# Fitting a helical minibinder to a PIN domain protein

The target is a bacterial PIN domain-containing protein, or possibly one domain of it.

Target sequence: MSRYKVLVDSSVWIQYFKKGKLPILDRLIEENLICVNELILTELIPILKKQQHYVAIDSLNSLELIPLKIDWELIREYQFMNLKNGINKVGIPDLMILQQAIEEKMTLYTLDKHFELMNEIYNFELVGKS

The starting binder has 88 residues: MSEKEKEKSKKIREYLQKELEKLFKEYKKVIEERKGKLSEEEIENKNIIYPVIYAAYYSMKDSNKVSDEKKEKLLLNYIEVLKEIIEN

Predicted structure:
Amino acid sequence: MSRYKVLVDSSVWIQYFKKGKLPILDRLIEENLICVNELILTELIPILKKQQHYVAIDSLNSLELIPLKIDWELIREYQFMNLKNGINKVGIPDLMILQQAIEEKMTLYTLDKHFELMNEIYNFELVGKS
Amino acid sequence: MSEKEKEKSKKIREYLQKELEKLFKEYKKVIEERKGKLSEEEIENKNIIYPVIYAAYYSMKDSNKVSDEKKEKLLLNYIEVLKEIIEN
């Protein structure tokens, strides 16, 4: 069974909140291809809760959740390789997302340019890159 | 429990799904028409609610993991919320 899933990070959701249109995300939603992880929920739910958007919180919690499995030695190795290649200031949450994208062979949808740089040295797929 | 009640329930859910999909299209039209009249904050608050409901709907629409009764309750709730953000 072939299963194609796109991990949509917080930068994309926040961009949608501001602009109200993101045709690539709309298409992925309509095809039921999107997923989230605990880091993404943790970044979004507090904002929604402060604004009392409870239906939105329930909706977000209903999306497909891909569990994070963290190999901390590998996370440290990714950061070392980043530094060796001139990629600086990548936060630990982004390294966790990187590990998940590589290990789960998921396509990542993000607006964070660190992932464009990391895509030059690690093997994972980015939405919008040919 | 009866076959007739199950068929009526299925038709109600199909009607609600079509109604909700019309509201998704209406929302996009209305928000574009109001961009010059609403503040950025007012638009952002609506756009926070819309996409997560949109994603949740397509996730549950054909799912075997959500009971038909829960689907009906969710559809009604989404319709109510979407009408509110369209109207206000």

The target's site is mostly helical. It offers aromatic W13, Y16 and F17 and aliphatic I29, L48, V55, A56, L60 and L63, along with polar or charged K21, D26, E30 and H53. The binder meets it mainly with helix 2.

None of these binders has been made or tested, so all structures and binding effects are predictions. Each mutant is compared with the baseline, the best design up to that point.

## Helix 2 and its flanks

What does Y54F, in helix 2, do? It is predicted to weaken binding. Both rings lie against the target's D26, I29 and E30, but only tyrosine has a hydroxyl to hydrogen-bond with E30. Losing that bond is the likely cost, although binder Y50 also loses touch with target Y16.

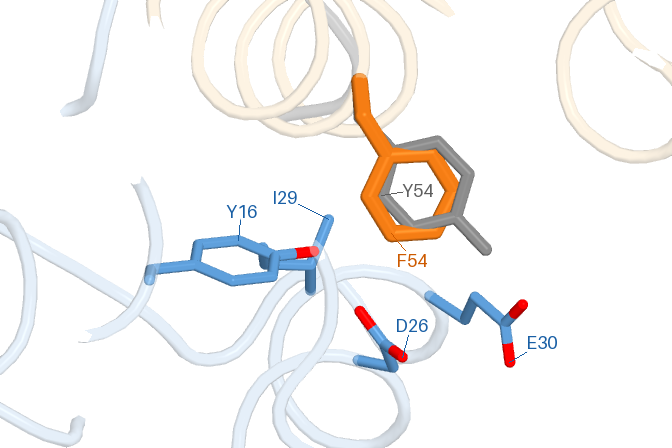
Y54F beside target Y16, D26, I29 and E30, with the old side chain gray, the new one orange and target residues blue. These views use one predicted model apiece and draw its polar contacts as dashes; a bond that most other predictions lack is treated as absent in the text.

How about D62N, in a binder loop? Predicted binding is essentially unchanged. Aspartate has no steady partner, while the neutral asparagine reaches target N32. The contact seems to add little, and the baseline stays.

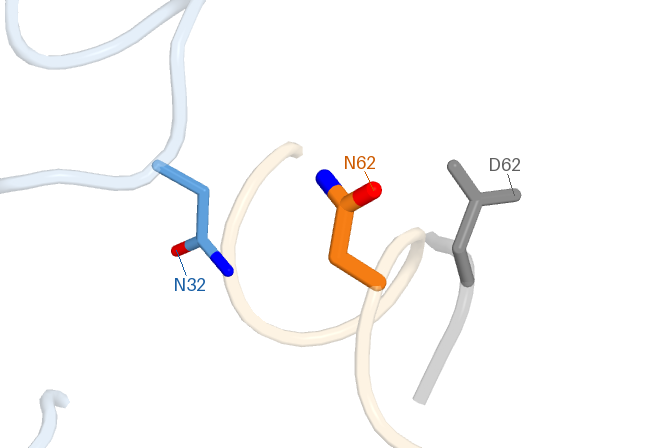
D62N with target N32.

What happens with A55L and S59T, both in helix 2? The mutant comes out far behind in the prediction. Binder A55 rests on target I29 and L63, whereas leucine meets W13, F17, I29, S59 and L60, and the binder shifts position. Binder residue 59 only grazes the target in either form. Leucine may be too bulky here, but the pair leaves the blame uncertain.

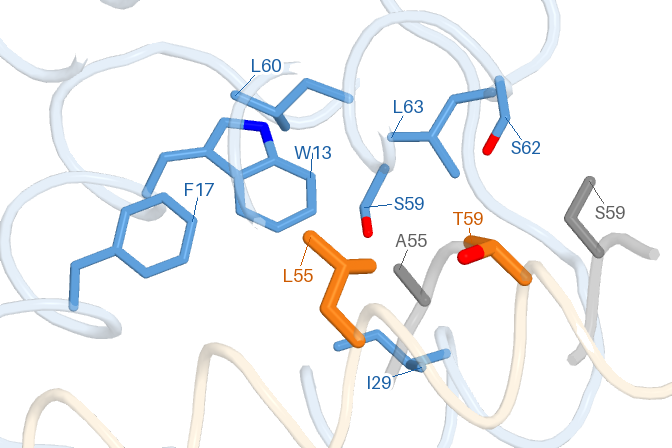
A55L and S59T among target W13, F17, I29, S59, L60 and L63.

Suppose K28E in helix 1 joins I48T in helix 2? Predicted binding is greatly reduced. Reversing the charge trades a salt bridge with target D26 for one with target K21. The smaller, more polar threonine still touches target F17 and H53 but no longer reaches target L48. Either loss could matter.

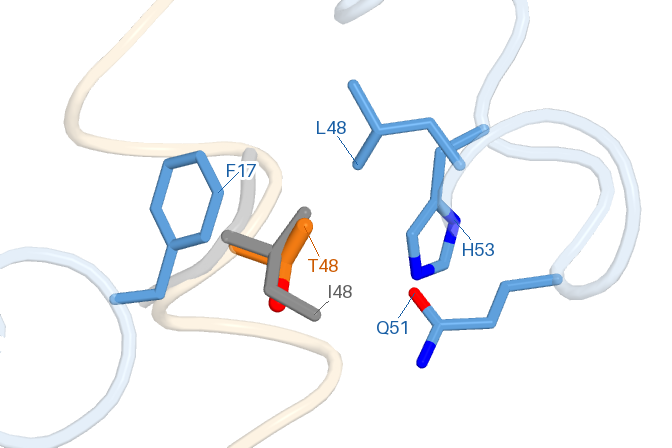
I48T near target F17, L48, Q51 and H53.

How do I49N and I53L, a turn apart in helix 2, fare? They are far inferior by the score. The original isoleucines lean on target H53 and V55, respectively. The mutant cannot be placed reliably, so its contacts are unknown. Asparagine's polarity and leucine's different branching are both possible causes.

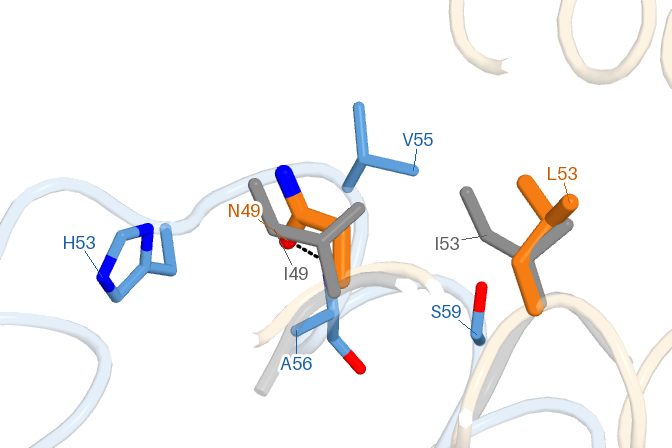
I49N and I53L with target H53, V55, A56 and S59.

And two tyrosines in that helix, V52Y and I53Y? This mutant is predicted to bind much more weakly. Binder V52 touches target W13, A56 and S59, while Y52 spreads across W13, F17, L44, L48, A56 and L60. Binder residue 53 stays on target V55, though binder V81 loses that contact. A hydroxyl buried among nonpolar groups could be costly, as could crowding by Y53.

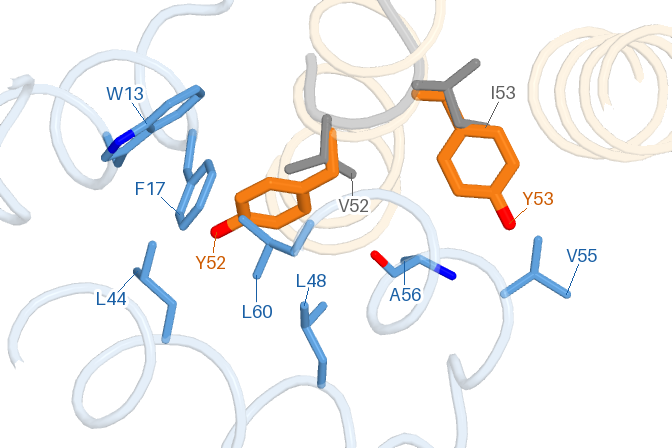
V52Y and I53Y among target W13, F17, L44, L48, V55 and L60.

## Helix 3 and the edges of the site

What of K35E in a loop, paired with V81L in helix 3? Predicted binding is reduced. K35 has no regular partner, whereas glutamate forms a salt bridge with target K21, and leucine keeps valine's contact with target V55. Several other contacts appear, while binder N47 stops resting on target F17. These changes do not readily explain the result.

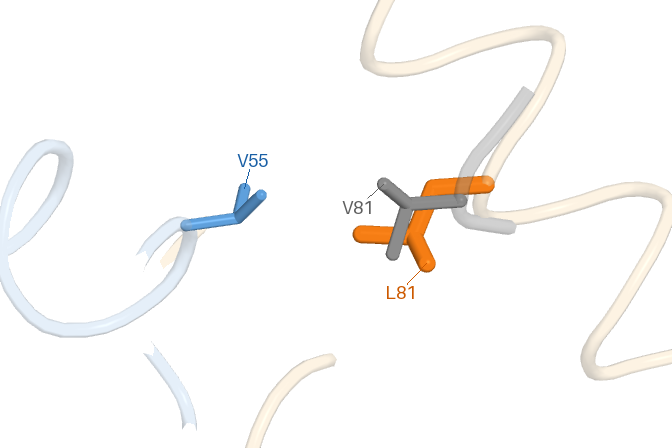
V81L beside target V55.

Where does K35I land when combined with Y54W in helix 2? Far behind in the prediction. Neither version of binder residue 35 engages the target steadily. Tryptophan keeps target I29 and E30 but gives up the D26 contact and the E30 hydrogen bond. As with Y54F, this suggests that the hydroxyl matters, though K35I may contribute.

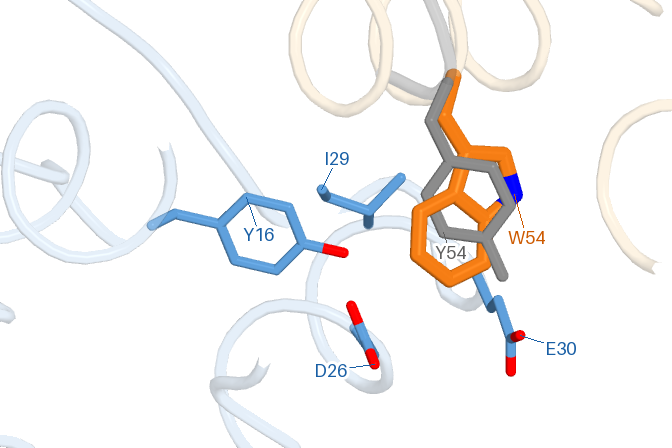
Y54W with target Y16, D26, I29 and E30.

What if helix 3 takes both Y78L and V81W? The pair is predicted to weaken binding sharply. Both original residues touch target V55. Tryptophan still does, but leucine merely brushes target S59. The salt bridge from binder K28 to target D26 and contacts with target H53 and Y16 also vanish, so the disturbance may spread well beyond helix 3.

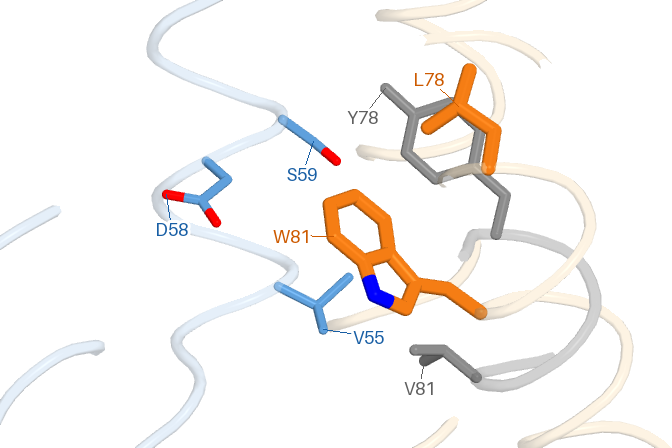
Y78L and V81W near target V55, D58 and S59.

How about A55I in helix 2 with V81I in helix 3? The mutant is far inferior by the score. In the baseline, A55 sits against target I29 and L63, and V81 against target V55, but no dependable arrangement emerges for the mutant. Together with A55L, this hints that binder position 55 has little room, although neither replacement appears alone.

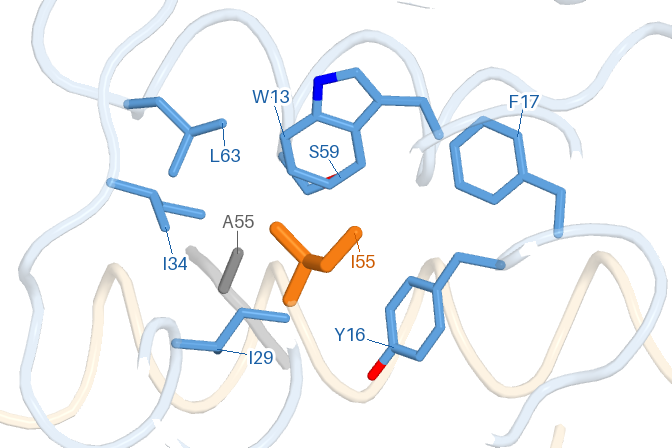
A55I among target W13, Y16, F17, I29, I34 and L63.

What does E44L, early in helix 2, bring? It is predicted to bind more weakly. Leucine keeps glutamate's contact with target F17 and adds K18, while binder N47 and Y50 lose target G20 and Y16. Those losses may outweigh the gains, which include a hydrogen bond from binder Y78 to target S59.

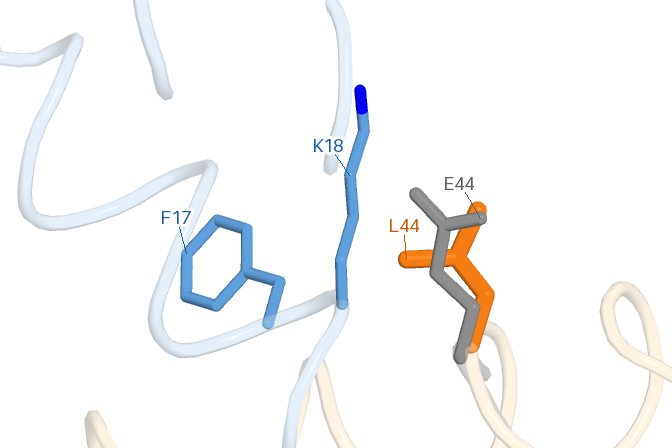
E44L beside target F17 and K18.

And K28M alone, in helix 1? Predicted binding is greatly reduced. Methionine leans on target K21 but, being neutral, cannot reproduce lysine's salt bridge to D26. Some packing against target Y16, F17 and L63 goes too. A positive charge facing the target's acidic patch appears important, which also fits the K28E mutant.

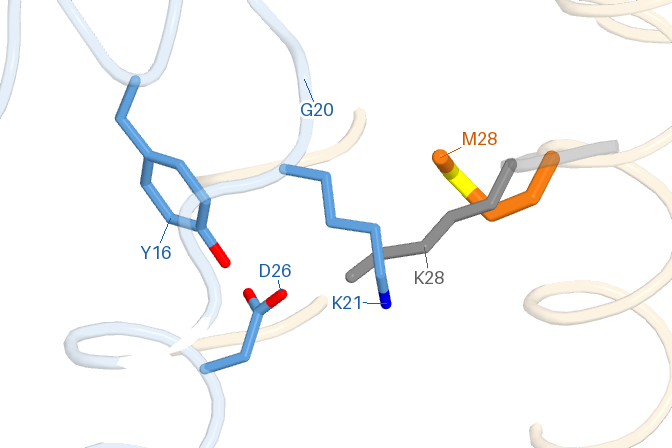
K28M with target Y16, G20, K21 and D26.

## The hydrophobic center and its rim

What follows from V52R, in the middle of helix 2? The mutant comes out far behind in the prediction. Valine nestles against target W13, A56 and S59, while the arginine version finds no trustworthy placement. A long, charged side chain probably suits these largely nonpolar surroundings poorly.

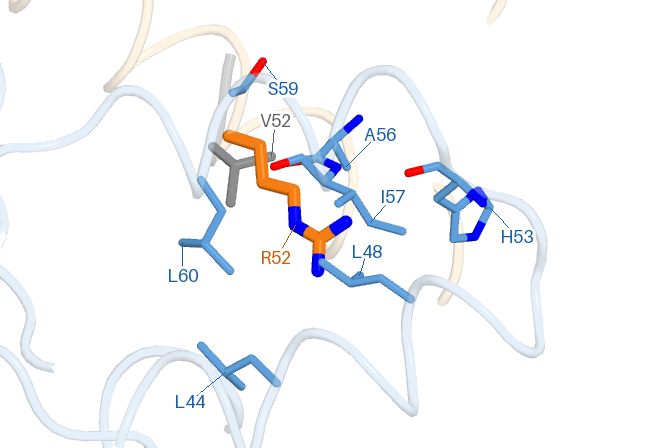
V52R overlaid on the baseline pose, near target L44, L48, A56, S59 and L60.

How do P51M in helix 2 and V81R in helix 3 compare with the baseline? They are predicted to weaken binding. Methionine keeps proline's partners, target Y16 and F17, and arginine stays on target V55. Elsewhere, binder I49, Y50 and A55 lose contacts. Methionine's length or a charge beside nonpolar V55 could be responsible.

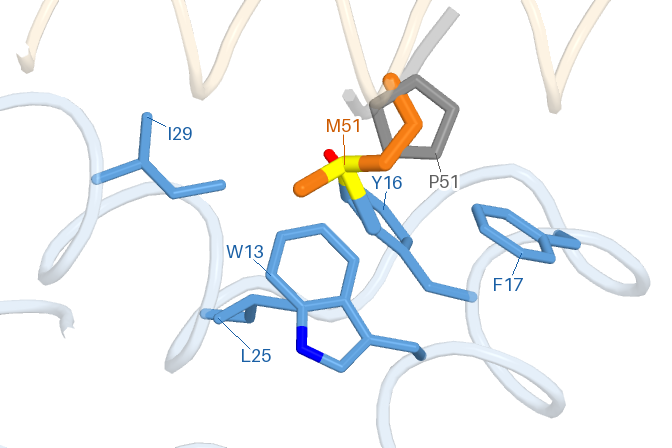
P51M among target W13, Y16, F17, L25 and I29.

What about two valines in helix 2, I49V and P51V? This mutant is predicted to bind more tightly and becomes the baseline. V49 retains the contact with target H53, and V51 adds target W13 to proline's Y16 and F17. Fuller packing against these rings is a plausible reason, and valine also has the backbone NH that proline lacks. Still, neither replacement can be credited alone.

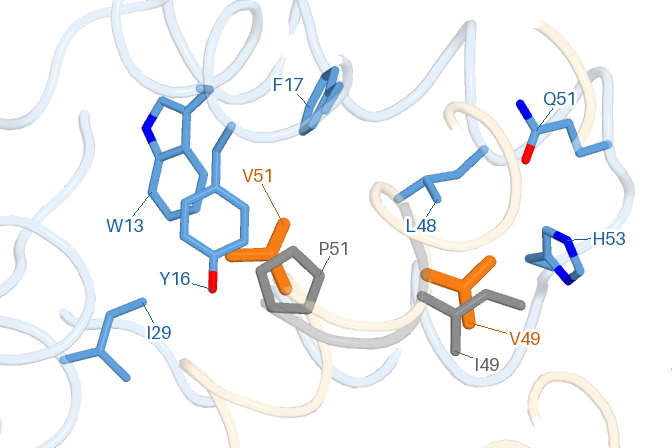
I49V and P51V with target W13, Y16, F17, L48 and H53.

What does N47Y, in the same helix, change? Predicted binding stays about level, and the replacement is not kept. Tyrosine still covers target F17 and G20 but drops asparagine's hydrogen bond to the F17 backbone. New hydrogen bonds from binder K28 to target Y16 and the G20 backbone may compensate.

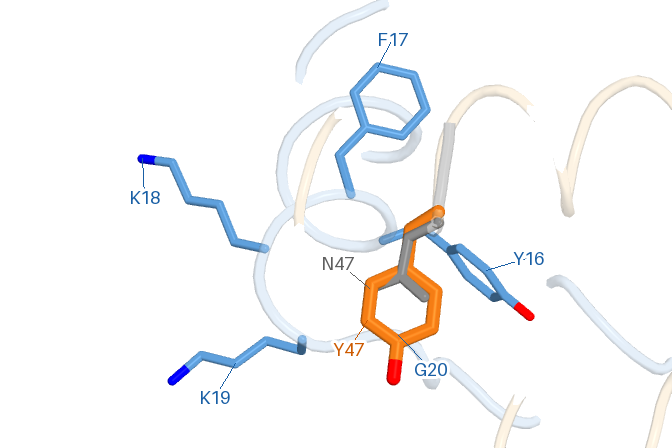
N47Y beside target Y16, F17, K18, K19 and G20.

And S59H, toward the end of helix 2? It roughly ties in the prediction, so serine stays. Both side chains hydrogen-bond to the backbone of target S62. Histidine also bonds to target N32 and touches L63 and E64, but such rim contacts may barely repay the cost of displacing water.

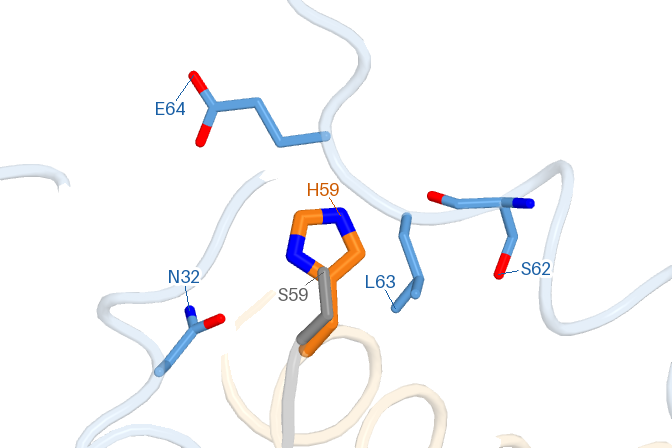
S59H with target N32, S62, L63 and E64.

How does V52F, at the center of helix 2, fare? Predicted binding is improved, and the replacement joins the baseline. With the two valines in place, V52 touches target A56 and L60. Phenylalanine keeps both and adds W13, F17 and L48, apparently filling a hydrophobic pocket. Binder N45 also gains a hydrogen bond to target H53. The earlier tyrosine reaches much the same pocket, so that mutant's poor showing may stem from its hydroxyl, from I53Y or from its different neighbors.

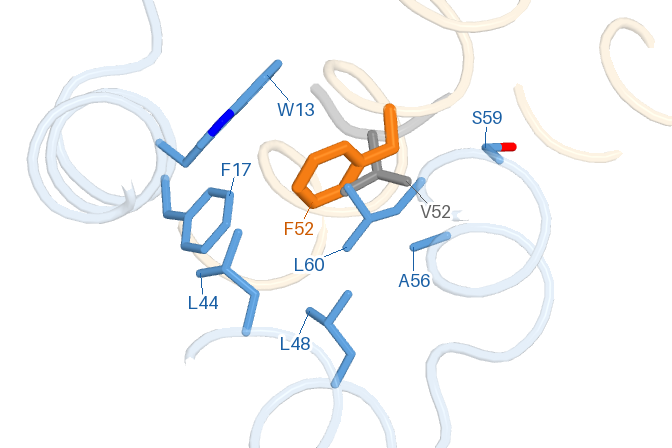
V52F among target W13, F17, L48, A56 and L60.

What does K28R do in helix 1? Predicted binding is about the same, and lysine is retained. The salt bridge moves from target D26 to E30, suggesting that either positive side chain can serve this acidic patch.

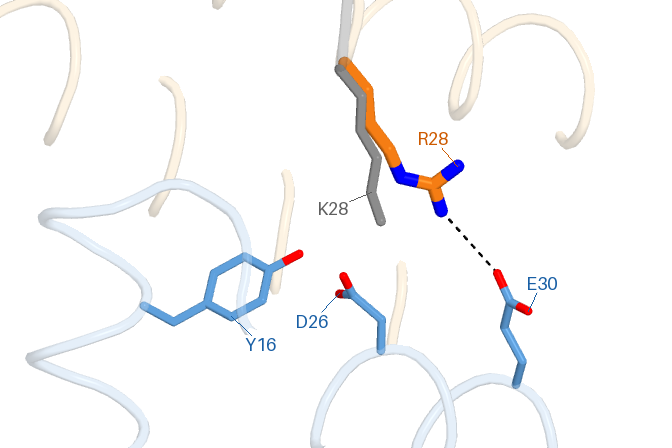
K28R near target Y16, D26 and E30.

## The whole interface

The best design carries I49V, P51V and V52F. It is predicted to bind far more tightly than the start, with a confidently modelled interface.

Final sequence: MSEKEKEKSKKIREYLQKELEKLFKEYKKVIEERKGKLSEEEIENKNIVYVFIYAAYYSMKDSNKVSDEKKEKLLLNYIEVLKEIIEN

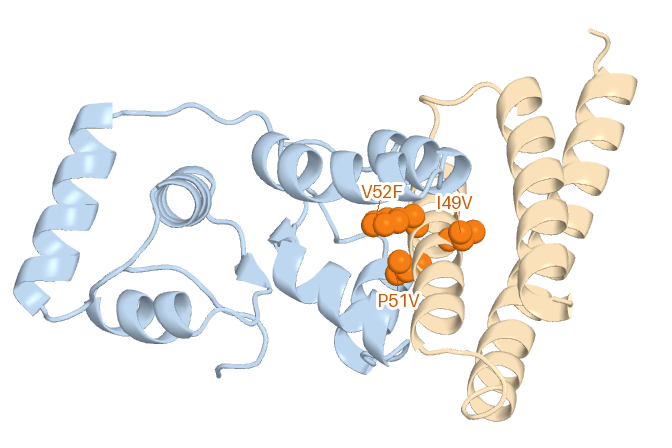
The final complex, with the target pale blue, the binder pale orange and the side chains that differ from the start as orange spheres.

The predictions favor a nonpolar face on binder helix 2. It has phenylalanine at 52 for the pocket lined by target W13, F17, L48, A56 and L60, and the valine pair at 49 and 51 against target H53 and the aromatic cluster. Paired replacements suggest, less firmly, keeping binder I48, I53 and a small A55, along with Y78 and V81 in helix 3.

Around that face, they favor lysine or arginine at binder position 28 for target D26 or E30, tyrosine at 54 to hydrogen-bond with E30, and glutamate over leucine at 44. Binder positions 47, 59 and 62 tolerate the replacements tried. The predictions argue against putting arginine in the pocket, removing the positive charge at 28 or the hydroxyl at 54, and assuming that extra contacts alone make a better design.